A Nanobody Against Cas2: Reading the Edge of a Strand

A tyrosine sits right after the first methionine of this target, and its aromatic ring, which can also hydrogen-bond, gives the site its character. The target is Cas2, a CRISPR-associated endoribonuclease from Thermotoga maritima, and the binder is a nanobody. Every structure and every verdict on binding here is computed; nobody has measured any of it.

Target sequence: MYVIMVYDVNEKRVAKILKIARKYLKWVQNSVLEGELSPGKYEKLKLEVSRLIDEKEDSVRFYVMDSQKVFNLETLGVEKGEDGFIF
Starting nanobody: QVQLQESGGGLVQAGGSLRLSCAASGIDLSFNILAWYRQTPGKQRERIAIIMTTGYTNYVDSVKGRFTISRDDAKNTMYLQMNSLIPEDTAVYYCNLQEFSPSGVREFWGRGTQVTVSS

Structure prediction before any mutation:
């Protein structure tokens, strides 16, 4: 599967979330990482991120291209983006 | 003012080749996800090739092995090399750019270029 991770987290957690995410994905620009992951590695990434973030103020979005070549959105924390403009 | 402009379309014989170009202005392609779509009359627009910021590519089965998506960041241009063309490849081809950020995804389209493959 191909994963695009986009985060918007409190500045005190920015360095930590990037360190976690770079174990799985390539950092491509500010707050954006992407790469190919196995389903197991993707679930592990989500678990580590969920343990770090403050669900009441942080937002992490995963755009996942499945076997049908369509991106699906999964969100941890609060919804901060405009999800209705993307497929 | 982001603009995407396709070029390189036209009439070609079956078995022939074309190279489509998509030149961008007002946005830097190098940090964005790029794709080619095509559309025949009466059908929905279909994504046929995608290239990620990392260089990862994916194709629909109908074009895999025949079409190659690429990017030239120095020229701010994306390409579609189309080989072994068949009449079923006749369509309007569109370039697409998606910009991912914490505020959401922005999407931009070109105006399209006609490709016609004759037998």
């Amino acid at each position: 599967m191909y994963v695009i991770m986009v985060y918007d987290v409190n500045e005190k957690r920015v360095a930590k979330i990037l360190k976690i995410a770079r174990k799985y994905l390539k950092w491509v620009q500010n707050s954006v990482l992407e790469g190919e992951l196995s389903p197991g590695k993707y679930e592990k990434l989500k678990l580590e991120v969920s343990r770090l973030i403050d669900e009441k103020e942080d937002s992490v979005r995963f755009y996942v291209m499945d076997s049908q070549k369509v991106f699906n959105l999964e969100t941890l924390g609060v919804e901060k983006g405009e999800d209705g403009f993307i497929f | 003012q982001v603009q995407l402009q396709e070029s390189g379309g036209g009439l070609v014989q079956a078995g022939g080749s074309l190279r489509l170009s998509c030149a961008a202005s007002g946005i830097d392609l190098s940090f964005n996800i790029l794709a080619w779509y095509r559309q025949t009359p009466g059908k929905q627009r279909e994504r046929i090739a995608i290239i990620m910021t990392t260089g990862y590519t994916n194709y629909v089965d109908s074009v895999k092995g025949r079409f190659t998506i690429s990017r030239d960041d120095a020229k701010n241009t994306m390409y579609l090399q189309m080989n072994s063309l068949i009449p079923e490849d006749t369509a309007v081809y569109y370039c697409n750019l998606q910009e991912f950020s914490p505020s959401g995804v922005r999407e931009f389209w070109g105006r399209g270029t006609q490709v016609t493959v004759s037998s």

Numbering simply counts along each chain. That tyrosine is Y2. Around it on the target lie nonpolar side chains (I4, V6, M65, F71), the acids E34 and E36, and the bases K26 and K69, with F85 and F87 on a nearby loop. The nanobody meets them with its three loops, CDR1, CDR2 and CDR3. Each design below changes the incumbent, the best design so far.

1. The first design makes three CDR2 swaps, I50F, T54N and Y56D. It is far less likely to bind, by the model, and the incumbent stays. Binder Y56 packs on the target's Y2 and E36, while D56 hardly meets Y2. N54 keeps the hydrogen bond to Y2 but loses its packing on K26 and E34. F50 gains packing on M65. A likely problem is charge: D56 puts a second acid near E36.

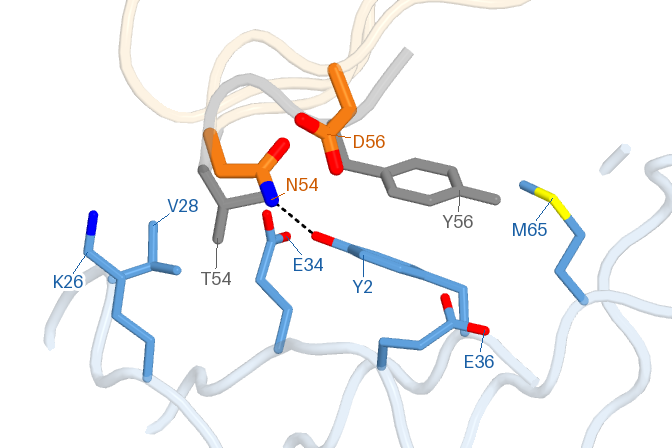
Close-up of T54N and Y56D near target residues Y2, K26, V28, E34, E36 and M65, with the old side chains gray, the new ones orange and the target's residues blue. Here and below, any dashes link polar atoms that lie close in one sampled model; a bond that most other predictions lack is treated as absent in the text.

2. Next come F31I in CDR1 and T53A in CDR2. The pair is predicted to be beneficial and becomes the incumbent. I31 keeps what F31 had, a backbone hydrogen bond to the target's Q29 and packing on it. A53 still packs on V28 and keeps its backbone bond to E34, but the threonine's side-chain bond to E34 is gone. The contacts don't explain the gain; they suggest only that this side-chain bond is dispensable.

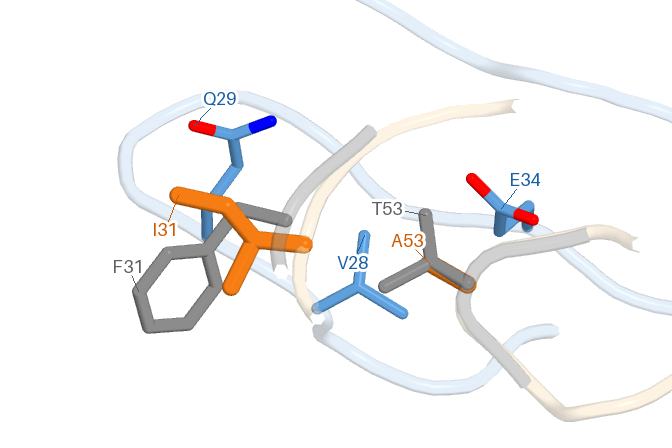
Close-up of T53A and F31I beside target residues V28, Q29 and E34.

3. Two CDR2 swaps follow, M52L and Y56F. The modelled interaction gets much weaker, so the incumbent holds. M52 packs on the target's Y2, M65 and F71, whereas L52 keeps only Y2. F56 holds on to Y2 and E36 and adds M65. The shorter reach of leucine is a plausible cost, though the two swaps are not separated here.

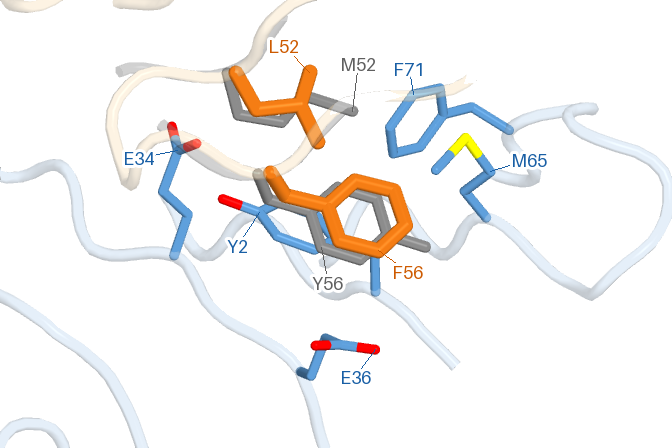
Close-up of M52L and Y56F with target residues Y2, E34, E36, M65 and F71.

4. This design repeats M52L and Y56F and adds N58T in CDR2 and Q98L in CDR3. It is more likely to bind, by the model, and takes over as the incumbent. L52 and F56 make the same contacts as in the previous design, so the difference comes from adding N58T and Q98L together, with no telling which matters more. T58 keeps its packing on the target's K69 but drops M65. L98 packs on both F85 and F87, where Q98 reached only F87. A nonpolar side chain probably suits those two rings better than a polar one.

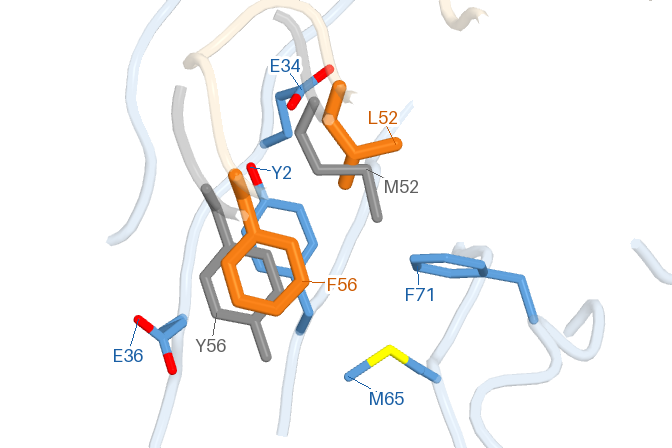
Close-up of M52L and Y56F with target residues Y2, E34, E36, M65 and F71, in the design that also carries N58T and Q98L.

5. Now A53T and F56Y, both in CDR2. The combination is predicted to be strongly deleterious, and the incumbent stays. T53 gains a side-chain hydrogen bond to the target's E34 but loses its backbone one. Y56 merely grazes E36 and M65, where F56 packs on both and on Y2. The neighboring T54, though unchanged, loses its hydrogen bonds to E34. Those losses fit the drop, but either swap could be behind them.

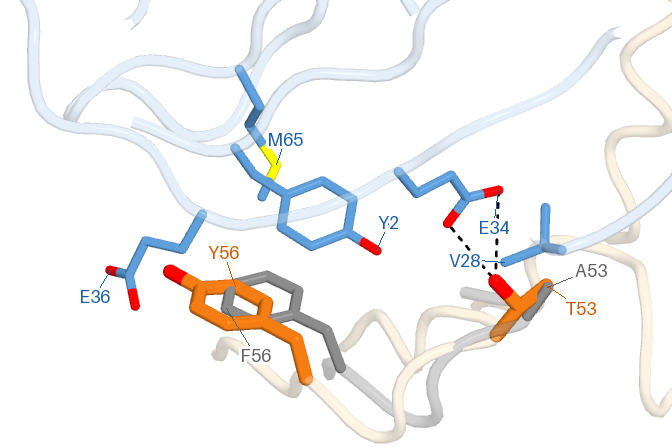
Close-up of A53T and F56Y near target residues Y2, V28, E34, E36 and M65.

6. The swaps here are Y59A at the end of CDR2, and F100Y and S103G in CDR3. By the model, this design is less likely to bind, and the incumbent is kept. Y59 only brushes the target's K69, and A59 loses even that. F100 packs on V6, Y63 and F87; Y100 keeps V6, gains I4 and gives up the two rings. G103 stays at the margin, near R61 and E82. The added hydroxyl may make Y100 less at home among nonpolar neighbors.

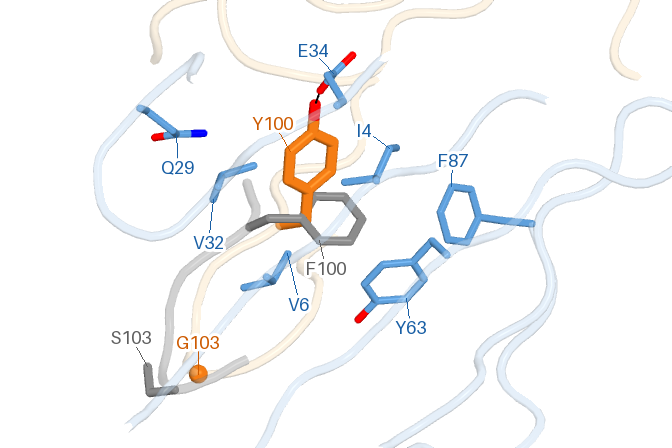
Close-up of F100Y and S103G around target residues I4, V6, Q29, V32, E34, Y63 and F87.

7. Four swaps arrive together: A53S, F56M and T58P in CDR2, and G104A in CDR3. The modelled interaction weakens sharply, leaving the incumbent in place. S53 keeps the alanine's contacts and adds a side-chain hydrogen bond to the target's E34. M56 still packs on Y2 and E36 but loses M65. P58 trades packing on K69 for a faint touch on M65, and A104 packs on D83. Losing an aromatic ring at position 56, beside Y2, is one plausible cost among several.

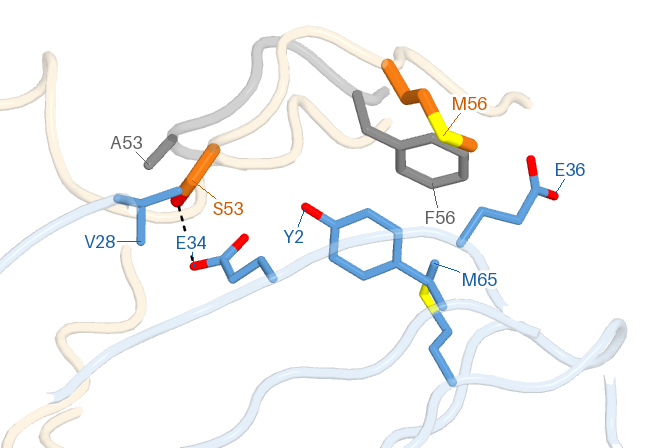
Close-up of A53S and F56M near target residues Y2, V28, E34, E36 and M65.

8. F56Y in CDR2 is joined by L98D and G104Y in CDR3. This one is predicted to be highly deleterious, and the incumbent remains. The model can't settle on how the nanobody docks, so there are no new contacts to read. In the incumbent, F56 packs on the target's Y2, E36 and M65, L98 packs on F85 and F87, and G104 lightly meets R61 and E82. The likeliest misfit is D98, a charged side chain where two nonpolar rings had a nonpolar partner.

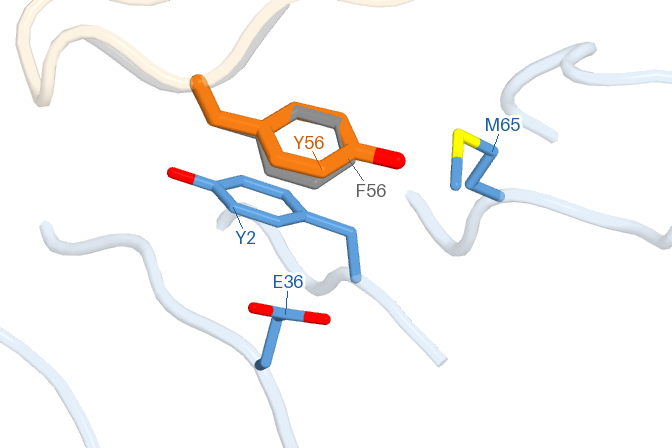
Close-up of F56Y, laid onto the earlier design's pose, with target residues Y2, E36 and M65.

9. I33A in CDR1 and T54I in CDR2 make up this design. It is much less likely to bind, by the model, and the incumbent stands. Again no reliable docked arrangement emerges. What is at stake is clear from the incumbent: I33 packs on the target's I4 and F87, and T54 hydrogen-bonds to Y2 and E34 while packing on K26 and E34. Alanine is smaller, and isoleucine's side chain cannot hydrogen-bond, so both swaps plausibly remove something useful.

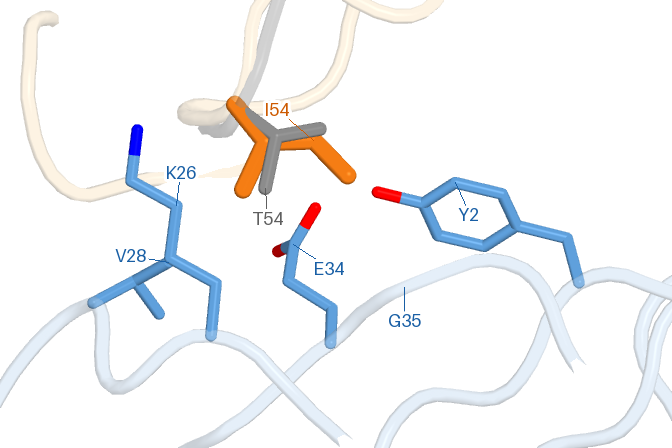
Close-up of T54I, laid onto the earlier design's pose, with target residues Y2, K26, V28, E34 and G35.

10. The next four swaps are I31R in CDR1, L52I in CDR2, and S103Y and V105I in CDR3. Together they are predicted to be strongly deleterious, and the incumbent is unchanged. R31 keeps both contacts with the target's Q29. I52 packs on E34 and F71 as well as Y2, and Y103 lightly touches D8 and R61. I105 gains Y63 and keeps F85, but the backbone hydrogen bond to E82 disappears. That loss may contribute, yet the contacts don't account for so large a drop.

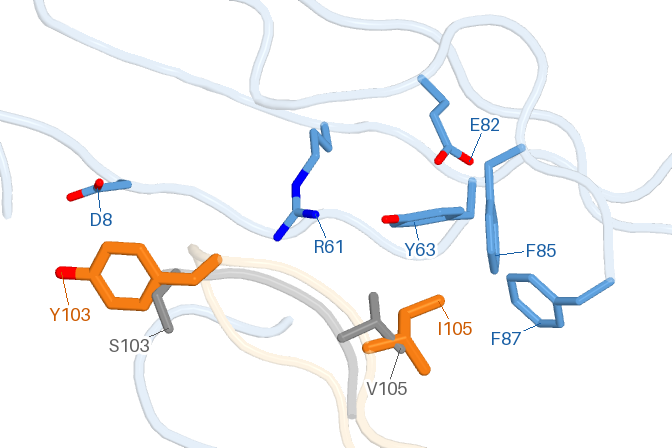
Close-up of V105I and S103Y near target residues D8, R61, Y63, E82, F85 and F87.

11. One swap falls in each loop: I33L in CDR1, F56Y in CDR2 and L98M in CDR3. The modelled interaction gets stronger, and this design becomes the incumbent. L33 trades the target's I4 for F71 and keeps F87. Y56 retains F56's packing on Y2, E36 and M65. M98 keeps F87 but lets go of F85. Elsewhere, F100 gains I4 and V105 gains Y63, while R47 loses a hydrogen bond to the backbone of F87. L33 and M98 both stay nonpolar against aromatic rings, which probably suits them, but no single swap can claim the gain.

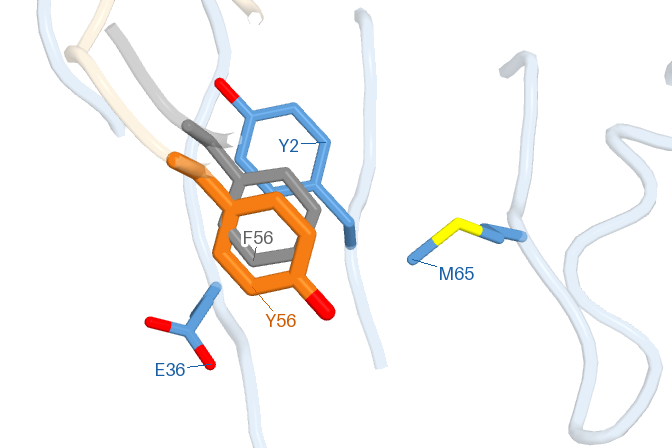
Close-up of F56Y with target residues Y2, E36 and M65.

12. I31F and N32L in CDR1 are combined with G104K in CDR3. The design is predicted to be deleterious, so the incumbent stays. F31 packs on the target's V28 and Q29 but loses the backbone hydrogen bond to Q29. L32 gives up a faint touch on Q29, and K104 no longer comes near E82. The lost hydrogen bond may matter, although F31 does make it in the starting nanobody, so phenylalanine alone doesn't explain its absence.

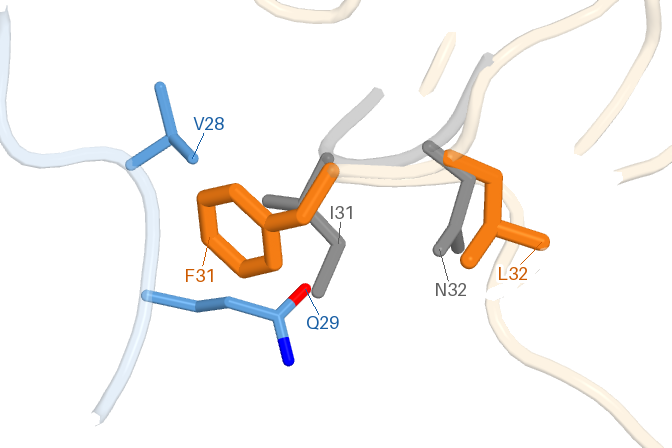
Close-up of I31F and N32L beside target residues V28 and Q29.

13. This design carries I50N in CDR2 with P102N, S103L and G104F in CDR3. By the model it is far less likely to bind, and the incumbent holds. No trustworthy pose comes out, so only the old contacts can be described. P102 packs on the target's D8 and S31, I50 lightly touches F71, and S103 and G104 skim R61 and E82. Polar N50 beside F71 is one plausible misfit, but four swaps at once leave the cause open.

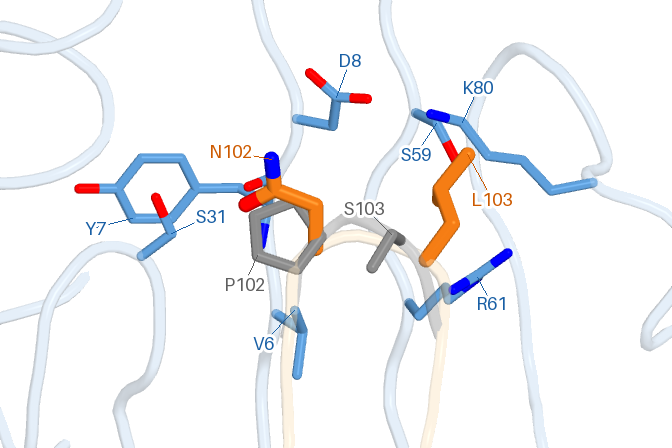
Close-up of P102N and S103L, laid onto the earlier design's pose, with target residues V6, Y7, D8, S31, S59, R61 and K80.

14. L33I in CDR1 is paired with A53T in CDR2. The predicted effect is strongly deleterious, and the incumbent remains. L33 packs on the target's F71 and F87, but I33 packs on I4 instead. T53 keeps A53's contacts and adds a side-chain hydrogen bond to E34. Losing nonpolar contact with two aromatic rings may outweigh that extra bond.

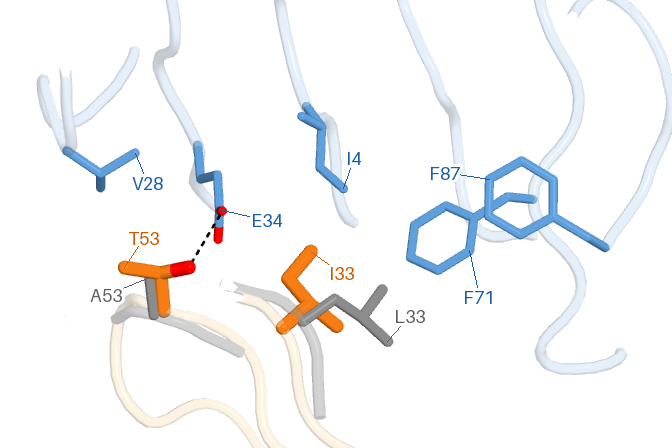
Close-up of A53T and L33I near target residues I4, V28, E34, F71 and F87.

15. T54P and Y56F, both in CDR2, are tried together. The modelled interaction becomes much weaker, and the incumbent is kept. The model finds no dependable way to dock this design. In the incumbent, T54 hydrogen-bonds to the target's Y2 and packs on K26 and E34, while Y56 packs on Y2, E36 and M65. Proline's side chain has no hydroxyl, so the bond to Y2 is probably lost.

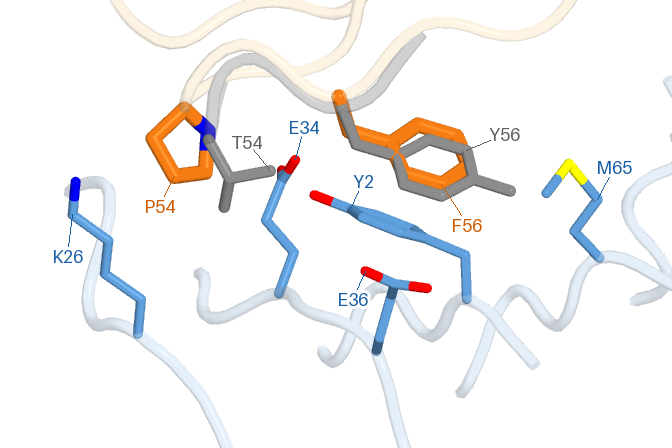
Close-up of Y56F and T54P, laid onto the earlier design's pose, with target residues Y2, K26, E34, E36 and M65.

16. Here the CDR2 swaps are L52R and Y56F. This design is much less likely to bind, by the model, and the incumbent stays. R52 still packs on the target's Y2, as L52 does. F56 also keeps Y2 but loses E36 and M65, while P102 gains V6. The thinner contact at position 56 fits the drop, though F56 holds all three residues in an earlier incumbent, so the ring alone is not to blame.

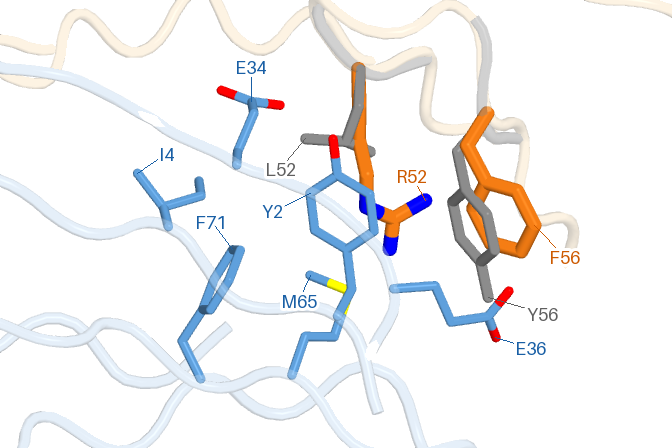
Close-up of L52R and Y56F near target residues Y2, I4, E34, E36, M65 and F71.

The best design overall is the one that brought in I33L, F56Y and L98M. It is predicted to bind far better than the starting nanobody, from which it differs by F31I, I33L, M52L, T53A, N58T and Q98M. Position 56 has returned to its original tyrosine.

Final nanobody: QVQLQESGGGLVQAGGSLRLSCAASGIDLSINLLAWYRQTPGKQRERIAIILATGYTTYVDSVKGRFTISRDDAKNTMYLQMNSLIPEDTAVYYCNLMEFSPSGVREFWGRGTQVTVSS

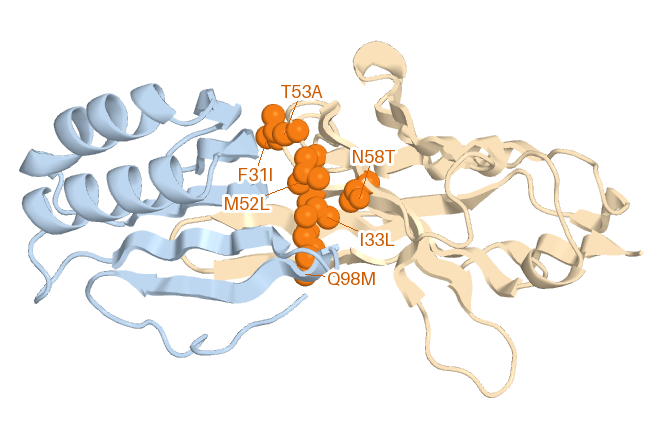
The whole final complex, with the target pale blue, the binder pale orange and the side chains that differ from the start shown as orange spheres.

What does this target want from a binder? The predictions favor a CDR2 that fits closely around Y2 and E34. At position 56 they favor an aromatic side chain: aspartate and methionine appear only in designs that fall, while tyrosine and phenylalanine each have mixed records that depend on their partners. Position 54 favors threonine, which can both hydrogen-bond to Y2 and pack on K26 and E34; asparagine, isoleucine and proline all sit in losing designs. Position 53 favors small alanine, since restoring a hydroxyl with threonine or serine adds a bond to E34 but never comes with a gain. Leucine at 52 and threonine at 58 belong to the best design, though neither is tested alone.

The target's aromatic residues, F71, F87 and Y63, call for nonpolar partners. Leucine at 33, leucine or methionine at 98 and phenylalanine at 100 fit that pattern, and P102 adds packing on D8 and S31. At 31, isoleucine keeps its place over arginine and phenylalanine. The things to avoid are an acid at 56 near E36, an acid at 98 beside the rings, and bulk or charge in place of G104, where every swap tried belongs to a losing design. Most swaps were made in company, so these are leanings of the model, not proven rules.